# Side chains at a nanobody interface with Pput_3967

The target is UPF0270 protein Pput_3967 from Pseudomonas putida.

Target sequence: MLIPYDQLQAETLTRLIEDFVTRDGTDNGDDTPLETRVLRVRQALAKGQAFILFDLESQQCQLLAKHDVPRELLE

Starting nanobody, numbered sequentially rather than by an antibody scheme: EVQLVESGGGLVQPGGSLRLSCAASGFTISSEPMSWVRQAPGKGLEWIGRIFPDGDTGYNPSLKSLVTISRDNSKNTLYLQMNSLRAEDTATYYCARWDFYHIGYFVILRPYWGQGTTVTVSS

In silico complex, binder last:
């Protein structure tokens, strides 16, 4: 089930974004601050380049890039 | 004991309107984020919309023109108004309290669901 990113409470959305940036592991010697990485993800969500998926079986919310989302959910 | 009871479902003709009710007990609906979801036969869950404690509403963009969420705090009751109904709107409709929490790195959503009320749109 897709959840529009702007329909979550701010703390929950921030946690999802922070989890995503931490798991991405983009540390090619660039000391980009966490807050800057978070801002880039917020912009991607606003542009429709990333989505929030709730999985009923695992009860987990995940932030995914558009190409990782099952196509039937995107229509 | 938290309890949500949906009602107001039934058979409606295409183009019709219907208002669903969700009576809550065991908590105050104005203090929690509340949502409506539906599940069509043989399909997955579809999020319809939500209302926050401050009364702010938000909707699934694909449904936004068809639905309105409201509540009556004096009756502790949540509502879903649906208009211009079509056969594809045939589903079981659920109200839910959305309870997010965090386990380490994971965001978990454990919605507290009602039993659902079934809407059938057929001529």
């Amino acid at each position: 089930m897709l959840i529009p990113y702007d329909q979550l409470q701010a703390e929950t959305l921030t946690r999802l974004i922070e989890d995503f940036v931490t798991r991405d592991g983009t540390d090619n010697g660039d000391d980009t601050p966490l807050e800057t990485r978070v801002l880039r993800v917020r912009q991607a969500l606003a542009k429709g380049q990333a989505f929030i998926l709730f999985d009923l079986e695992s009860q987990q919310c995940q932030l995914l890039a558009k190409h990782d989302v099952p196509r039937e959910l995107l229509e | 004991e938290v309890q949500l009871v949906e009602s107001g479902g039934g058979l409606v003709q295409p183009g019709g309107s219907l208002r669903l009710s969700c009576a809550a007990s065991g908590f105050t609906i104005s203090s929690e984020p509340m949502s409506w979801v539906r599940q069509a036969p043989g399909k997955g869950l579809e999020w319809i919309g939500r209302i926050f404690p401050d009364g702010d509403t938000g909707y699934n963009p694909s449904l936004k023109s068809l639905v309105t969420i409201s509540r009556d705090n004096s009756k502790n009751t949540l509502y879903l108004q649906m208009n211009s109904l079509r056969a594809e709107d045939t589903a079981t409709y659920y109200c839910a309290r959305w309870d997010f929490y965090h386990i380490g790195y994971f965001v978990i959503l454990r919605p507290y669901w009602g039993q659902g009320t079934t809407v059938t749109v057929s001529s």

All structures and binding effects described here are computational predictions, not measurements.

## CDR2 and CDR3 at the target's Gln7 and strand residues

The first mutant, Arg50Tyr, replaces a binder CDR2 arginine that hydrogen-bonds to target Gln7. With this substitution, the predicted association seems to deteriorate. The mutant cannot be placed reliably on the target, so blaming the loss of that bond is only a guess.

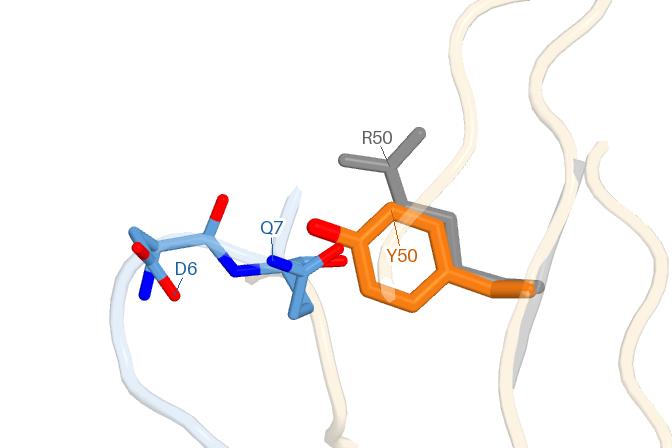
Arg50Tyr overlaid on the earlier pose near target Asp6 and Gln7, with the old side chain gray, the new one orange and target residues blue. Here and below, any dashes link polar atoms that lie close in one sampled model; the discussion ignores those that don't recur across predictions.

In CDR3, Leu109Tyr changes a residue that rests against target Phe54 and pairs its backbone with target Gln59. It is a setback for predicted binding. The modelled pose is uncertain, but a larger, more polar ring may fit this site poorly.

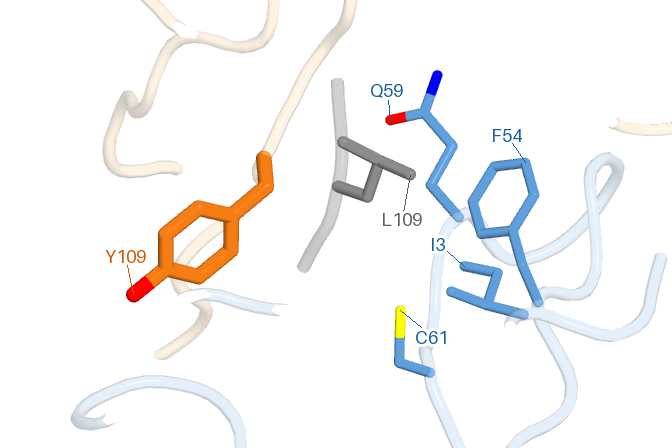
Leu109Tyr overlaid on the earlier pose, with target Ile3, Phe54, Gln59 and Cys61.

Phe106Thr removes a CDR3 ring that lies against target Gln60. This sequence is predicted to bind more tightly and becomes the working design. Threonine keeps the contact, and a small polar side chain may suit glutamine better. Contacts also shift elsewhere, with binder Trp47 gaining a hydrogen bond to target Gln7 as Arg50 loses one, so the cause need not be local.

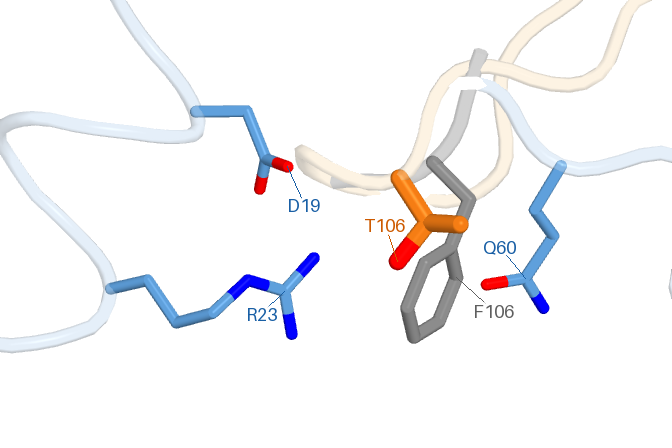
Phe106Thr with target Asp19, Arg23 and Gln60.

Phe100Trp enlarges a CDR3 ring that touches target Thr12 and Arg15. Here the substitution keeps modelled binding steady, and it is not retained. Tryptophan contacts only Thr12, suggesting that the extra ring area finds little use.

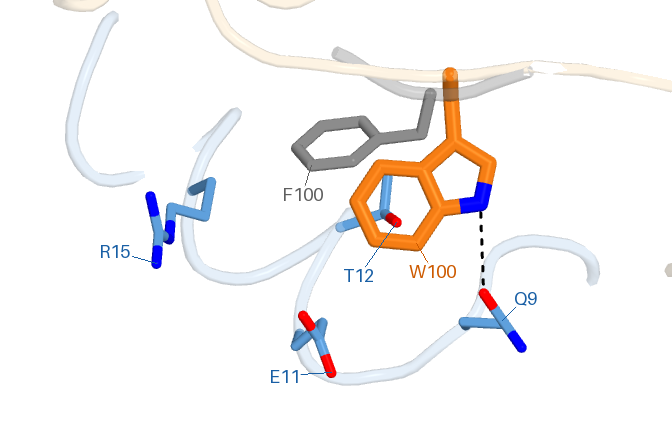
Phe100Trp with target Gln9, Glu11, Thr12 and Arg15.

Arg110Leu takes the charge from a CDR3 residue that only grazes target Gln59. Predicted affinity is reduced. Leucine makes equally little contact, so the local picture does not explain the result. The effect may be indirect, since binder Trp47 loses interactions with target Ile3 and Gln7, and binder Arg50 rearranges its hydrogen bonds.

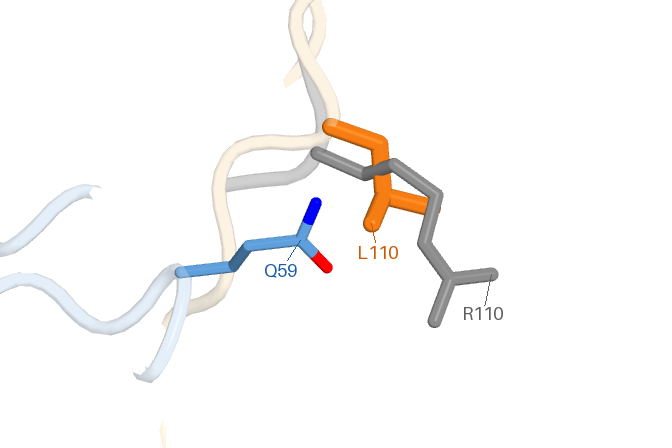
Arg110Leu beside target Gln59.

Leu109His alters the leucine that now sits against target Phe54 and Cys61, its backbone still paired with Gln59. With histidine, the modelled association seems to deteriorate sharply. No dependable pose emerges, though a polar ring is plausibly a poor match for these hydrophobic neighbours.

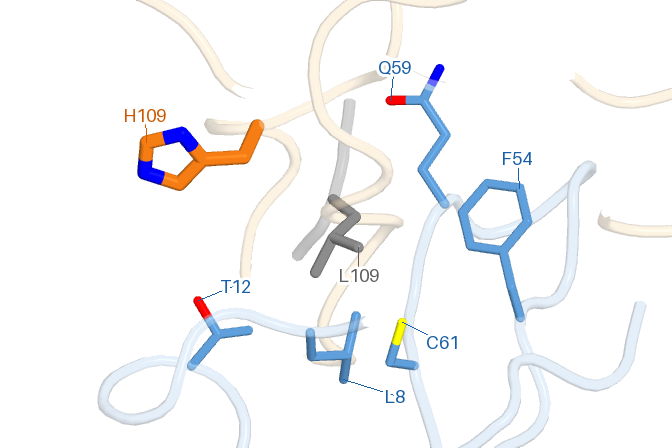
Leu109His overlaid on the earlier pose, with target Leu8, Thr12, Phe54, Gln59 and Cys61.

Arg50Lys exchanges one positive residue for another where arginine contacts target Gln7 and hydrogen-bonds to the backbone of Asp6 and Gln7. It is a major setback for predicted binding. The mutant's placement is uncertain, but charge alone appears insufficient, perhaps because lysine lacks arginine's broad array of hydrogen-bond donors.

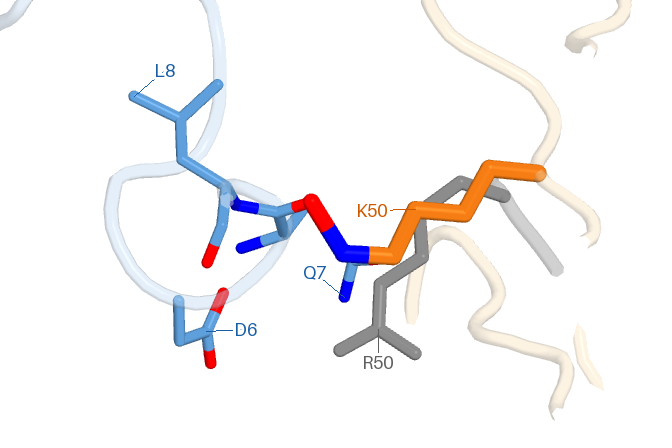
Arg50Lys with target Asp6, Gln7 and Leu8.

## CDR1 beside the target's Leu8 and Gln9

Pro33Trp puts a large aromatic residue in CDR1, where proline touches target Gln9. The mutant is expected to bind more tightly and becomes the working design, keeping Thr106. Tryptophan lies against target Leu8 and hydrogen-bonds to the backbone of Gln7. Its reach probably lets it cover hydrophobic surface that proline cannot.

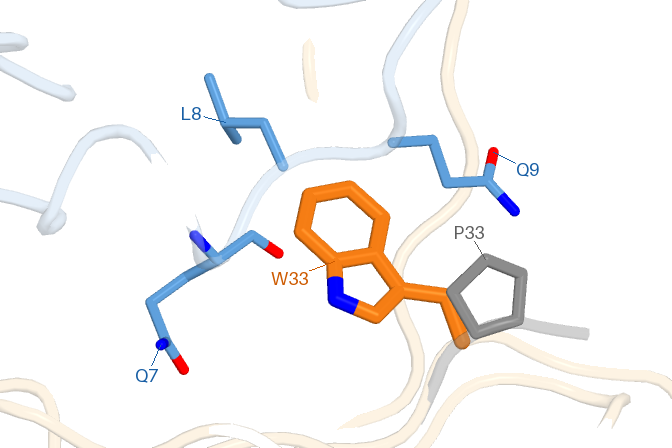
Pro33Trp with target Gln7, Leu8 and Gln9.

## CDR3 around the target's Met1, Phe54 and Cys61

Pro111Phe replaces a CDR3 proline that contacts target Phe54 and Gln59. Here the substitution greatly lowers computed binding. Phenylalanine reaches target Met1, Phe54 and Leu56, and its backbone bonds to Gln59, but binder Trp33 and Trp47 both lose hydrogen bonds to target Gln7. Proline may hold a loop shape on which distant contacts depend.

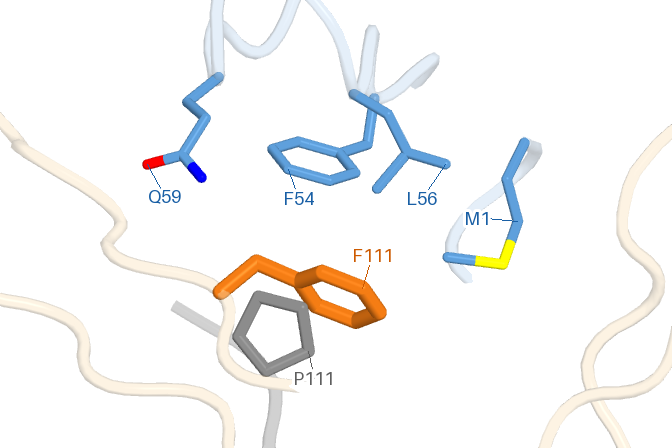
Pro111Phe with target Met1, Phe54, Leu56 and Gln59.

Leu109Tyr returns, now alongside Trp33 and Thr106, replacing the leucine against target Phe54 and Cys61. Predicted affinity is reduced. Tyrosine keeps leucine's contacts and adds target Thr12, but binder Val107 loses its backbone bond to target Cys61. The bulkier ring may pry the neighbouring backbones apart.

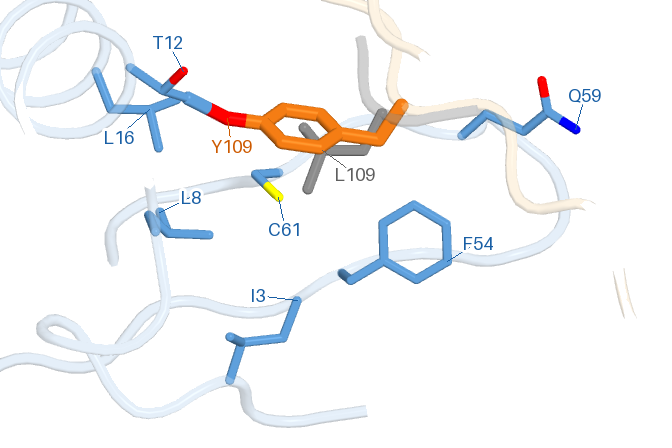
Leu109Tyr among target residues including Thr12, Phe54, Gln59 and Cys61.

Trp98Leu shrinks a CDR3 side chain that covers target Met1 and Phe54. With leucine, the predicted association seems to deteriorate severely. The new residue has no lasting contact with the target, probably because it is too short, and binder Trp33 and Trp47 also lose bonds to target Gln7.

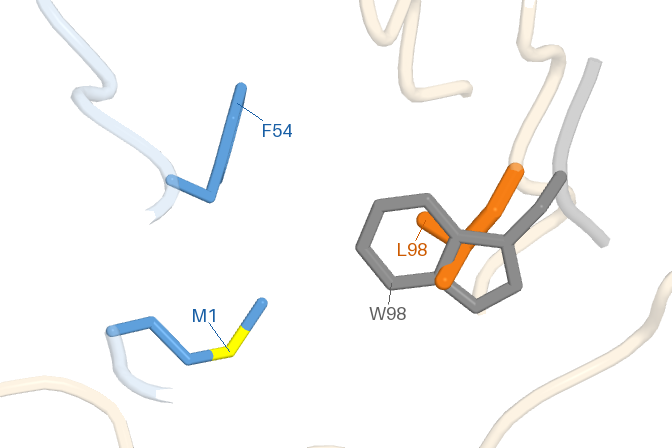
Trp98Leu with target Met1 and Phe54.

Val107Met lengthens a CDR3 residue that touches target Arg15, Leu16 and Cys61 and pairs with the Cys61 backbone. It is a neutral change for modelled binding, so valine stays. Methionine contacts target Thr12 and Leu16 without the backbone bond, and the new packing may offset what is lost.

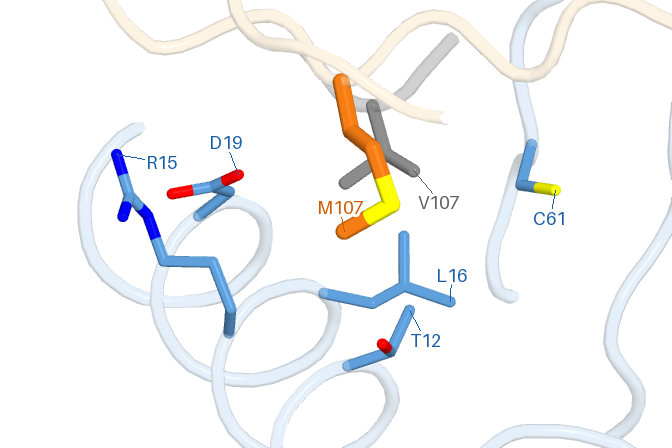
Val107Met with target Thr12, Arg15, Leu16, Asp19 and Cys61.

Trp98Ile puts a branched aliphatic residue in place of the ring on target Met1 and Phe54. This sequence is predicted to bind more loosely than the working design. Like leucine, isoleucine makes no persistent contact, suggesting that hydrophobicity is not enough without tryptophan's reach.

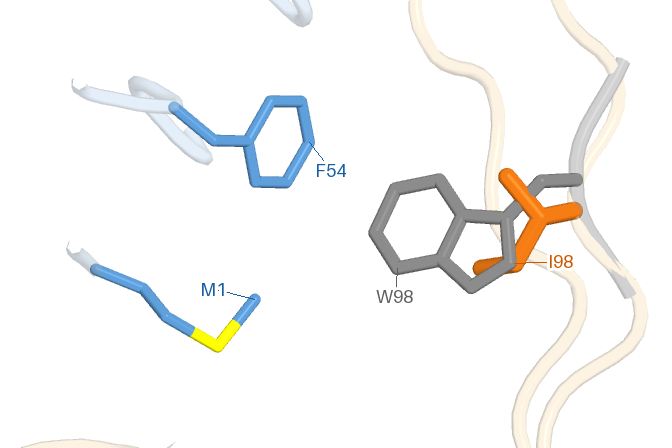
Trp98Ile with target Met1 and Phe54.

## CDR2 and CDR3 along the target's helices

Phe100Glu introduces an acid where the binder's ring now touches only target Thr12. Here the substitution raises predicted binding, and it joins Trp33 and Thr106 in the working design. Glutamate keeps the contact and adds a hydrogen bond to Thr12, which neither phenylalanine nor tryptophan makes. That polar match is a likely reason, although other contacts shift and binder Trp33 loses its bond to target Gln7.

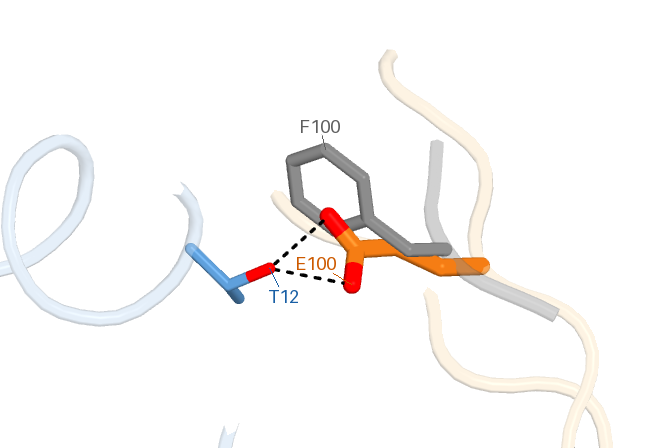
Phe100Glu beside target Thr12.

Tyr59Arg changes a binder CDR2 residue whose backbone hydrogen-bonds to target Gln7. Computed affinity is essentially unchanged, and tyrosine stays. Arginine makes the same bond, as one would expect of an interaction that does not use the side chain.

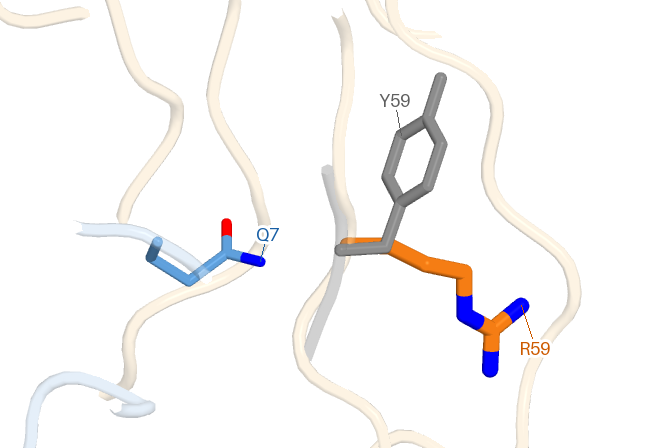
Tyr59Arg beside target Gln7.

Arg50Glu reverses the charge of the residue bonded to the backbone of target Asp6 and Gln7. With glutamate, the predicted association seems to deteriorate markedly. It still touches Gln7, but both bonds are gone. A carboxylate cannot donate hydrogen bonds to backbone carbonyls, and it may also be repelled by Asp6.

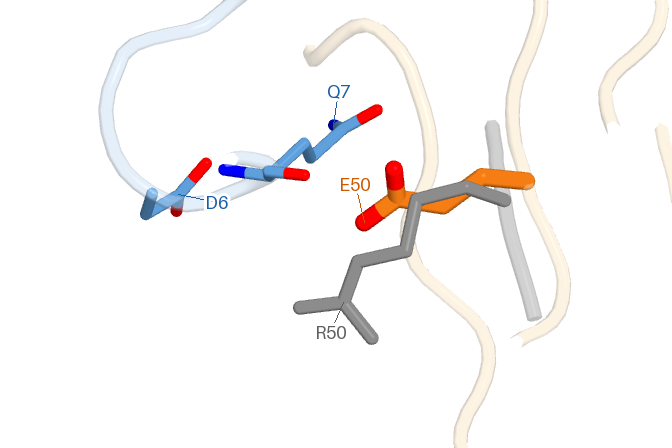
Arg50Glu with target Asp6 and Gln7.

Tyr105Asn shortens a CDR3 residue that only brushes target Asp19 and Arg23. The mutant is predicted to bind about as tightly and is not carried forward. Asparagine settles against Asp19, but this seemingly peripheral position may contribute little with either side chain.

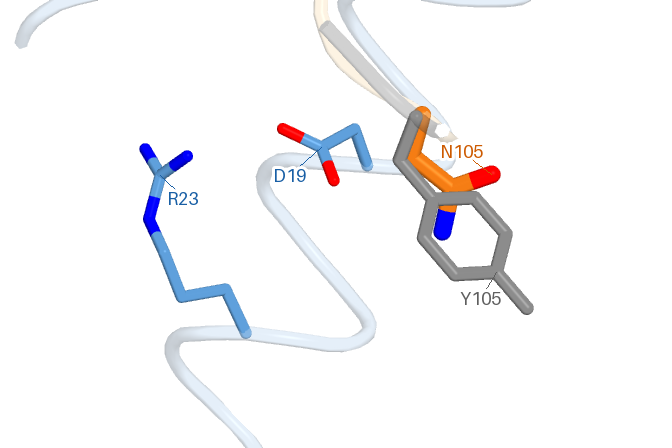
Tyr105Asn with target Asp19 and Arg23.

## The interface as a whole

The best design of the series is Pro33Trp/Phe100Glu/Phe106Thr. Its interface is modelled with confidence, and its predicted binding is far better than that of the start.

Final sequence: EVQLVESGGGLVQPGGSLRLSCAASGFTISSEWMSWVRQAPGKGLEWIGRIFPDGDTGYNPSLKSLVTISRDNSKNTLYLQMNSLRAEDTATYYCARWDEYHIGYTVILRPYWGQGTTVTVSS

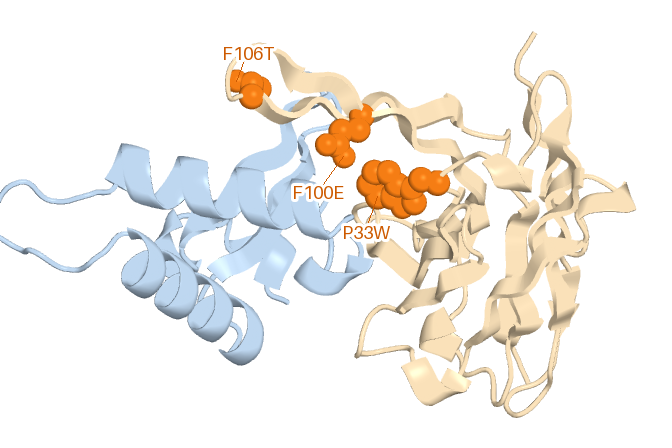
The final complex, with the target pale blue, the binder pale orange and the Pro33Trp/Phe100Glu/Phe106Thr side chains as orange spheres.

The predictions favor a binder that covers the target's N-terminal residues and Phe54 with hydrophobic side chains. Binder Trp98 spans Met1 and Phe54, Trp33 covers Leu8, and the framework residues Val37, Leu45 and Trp47, not varied here, gather around Met1. Along the target's strand, they favor leucine at binder position 109 and proline at 111, with the backbones of Val107 and Leu109 paired to target Cys61 and Gln59.

At polar sites, they favor arginine at binder position 50 for the backbone of target Asp6 and Gln7, glutamate at 100 for Thr12, threonine at 106 beside Gln60, and arginine at 110, which bonds to Gln59 in the final model. Binder positions 59, 105 and 107 tolerate the one alternative tried at each.

The predictions argue against replacing binder Arg50, even with lysine, shrinking Trp98, putting leucine at 110, or placing aromatic rings at 109 or 111, where added local contacts can come with lost hydrogen bonds elsewhere.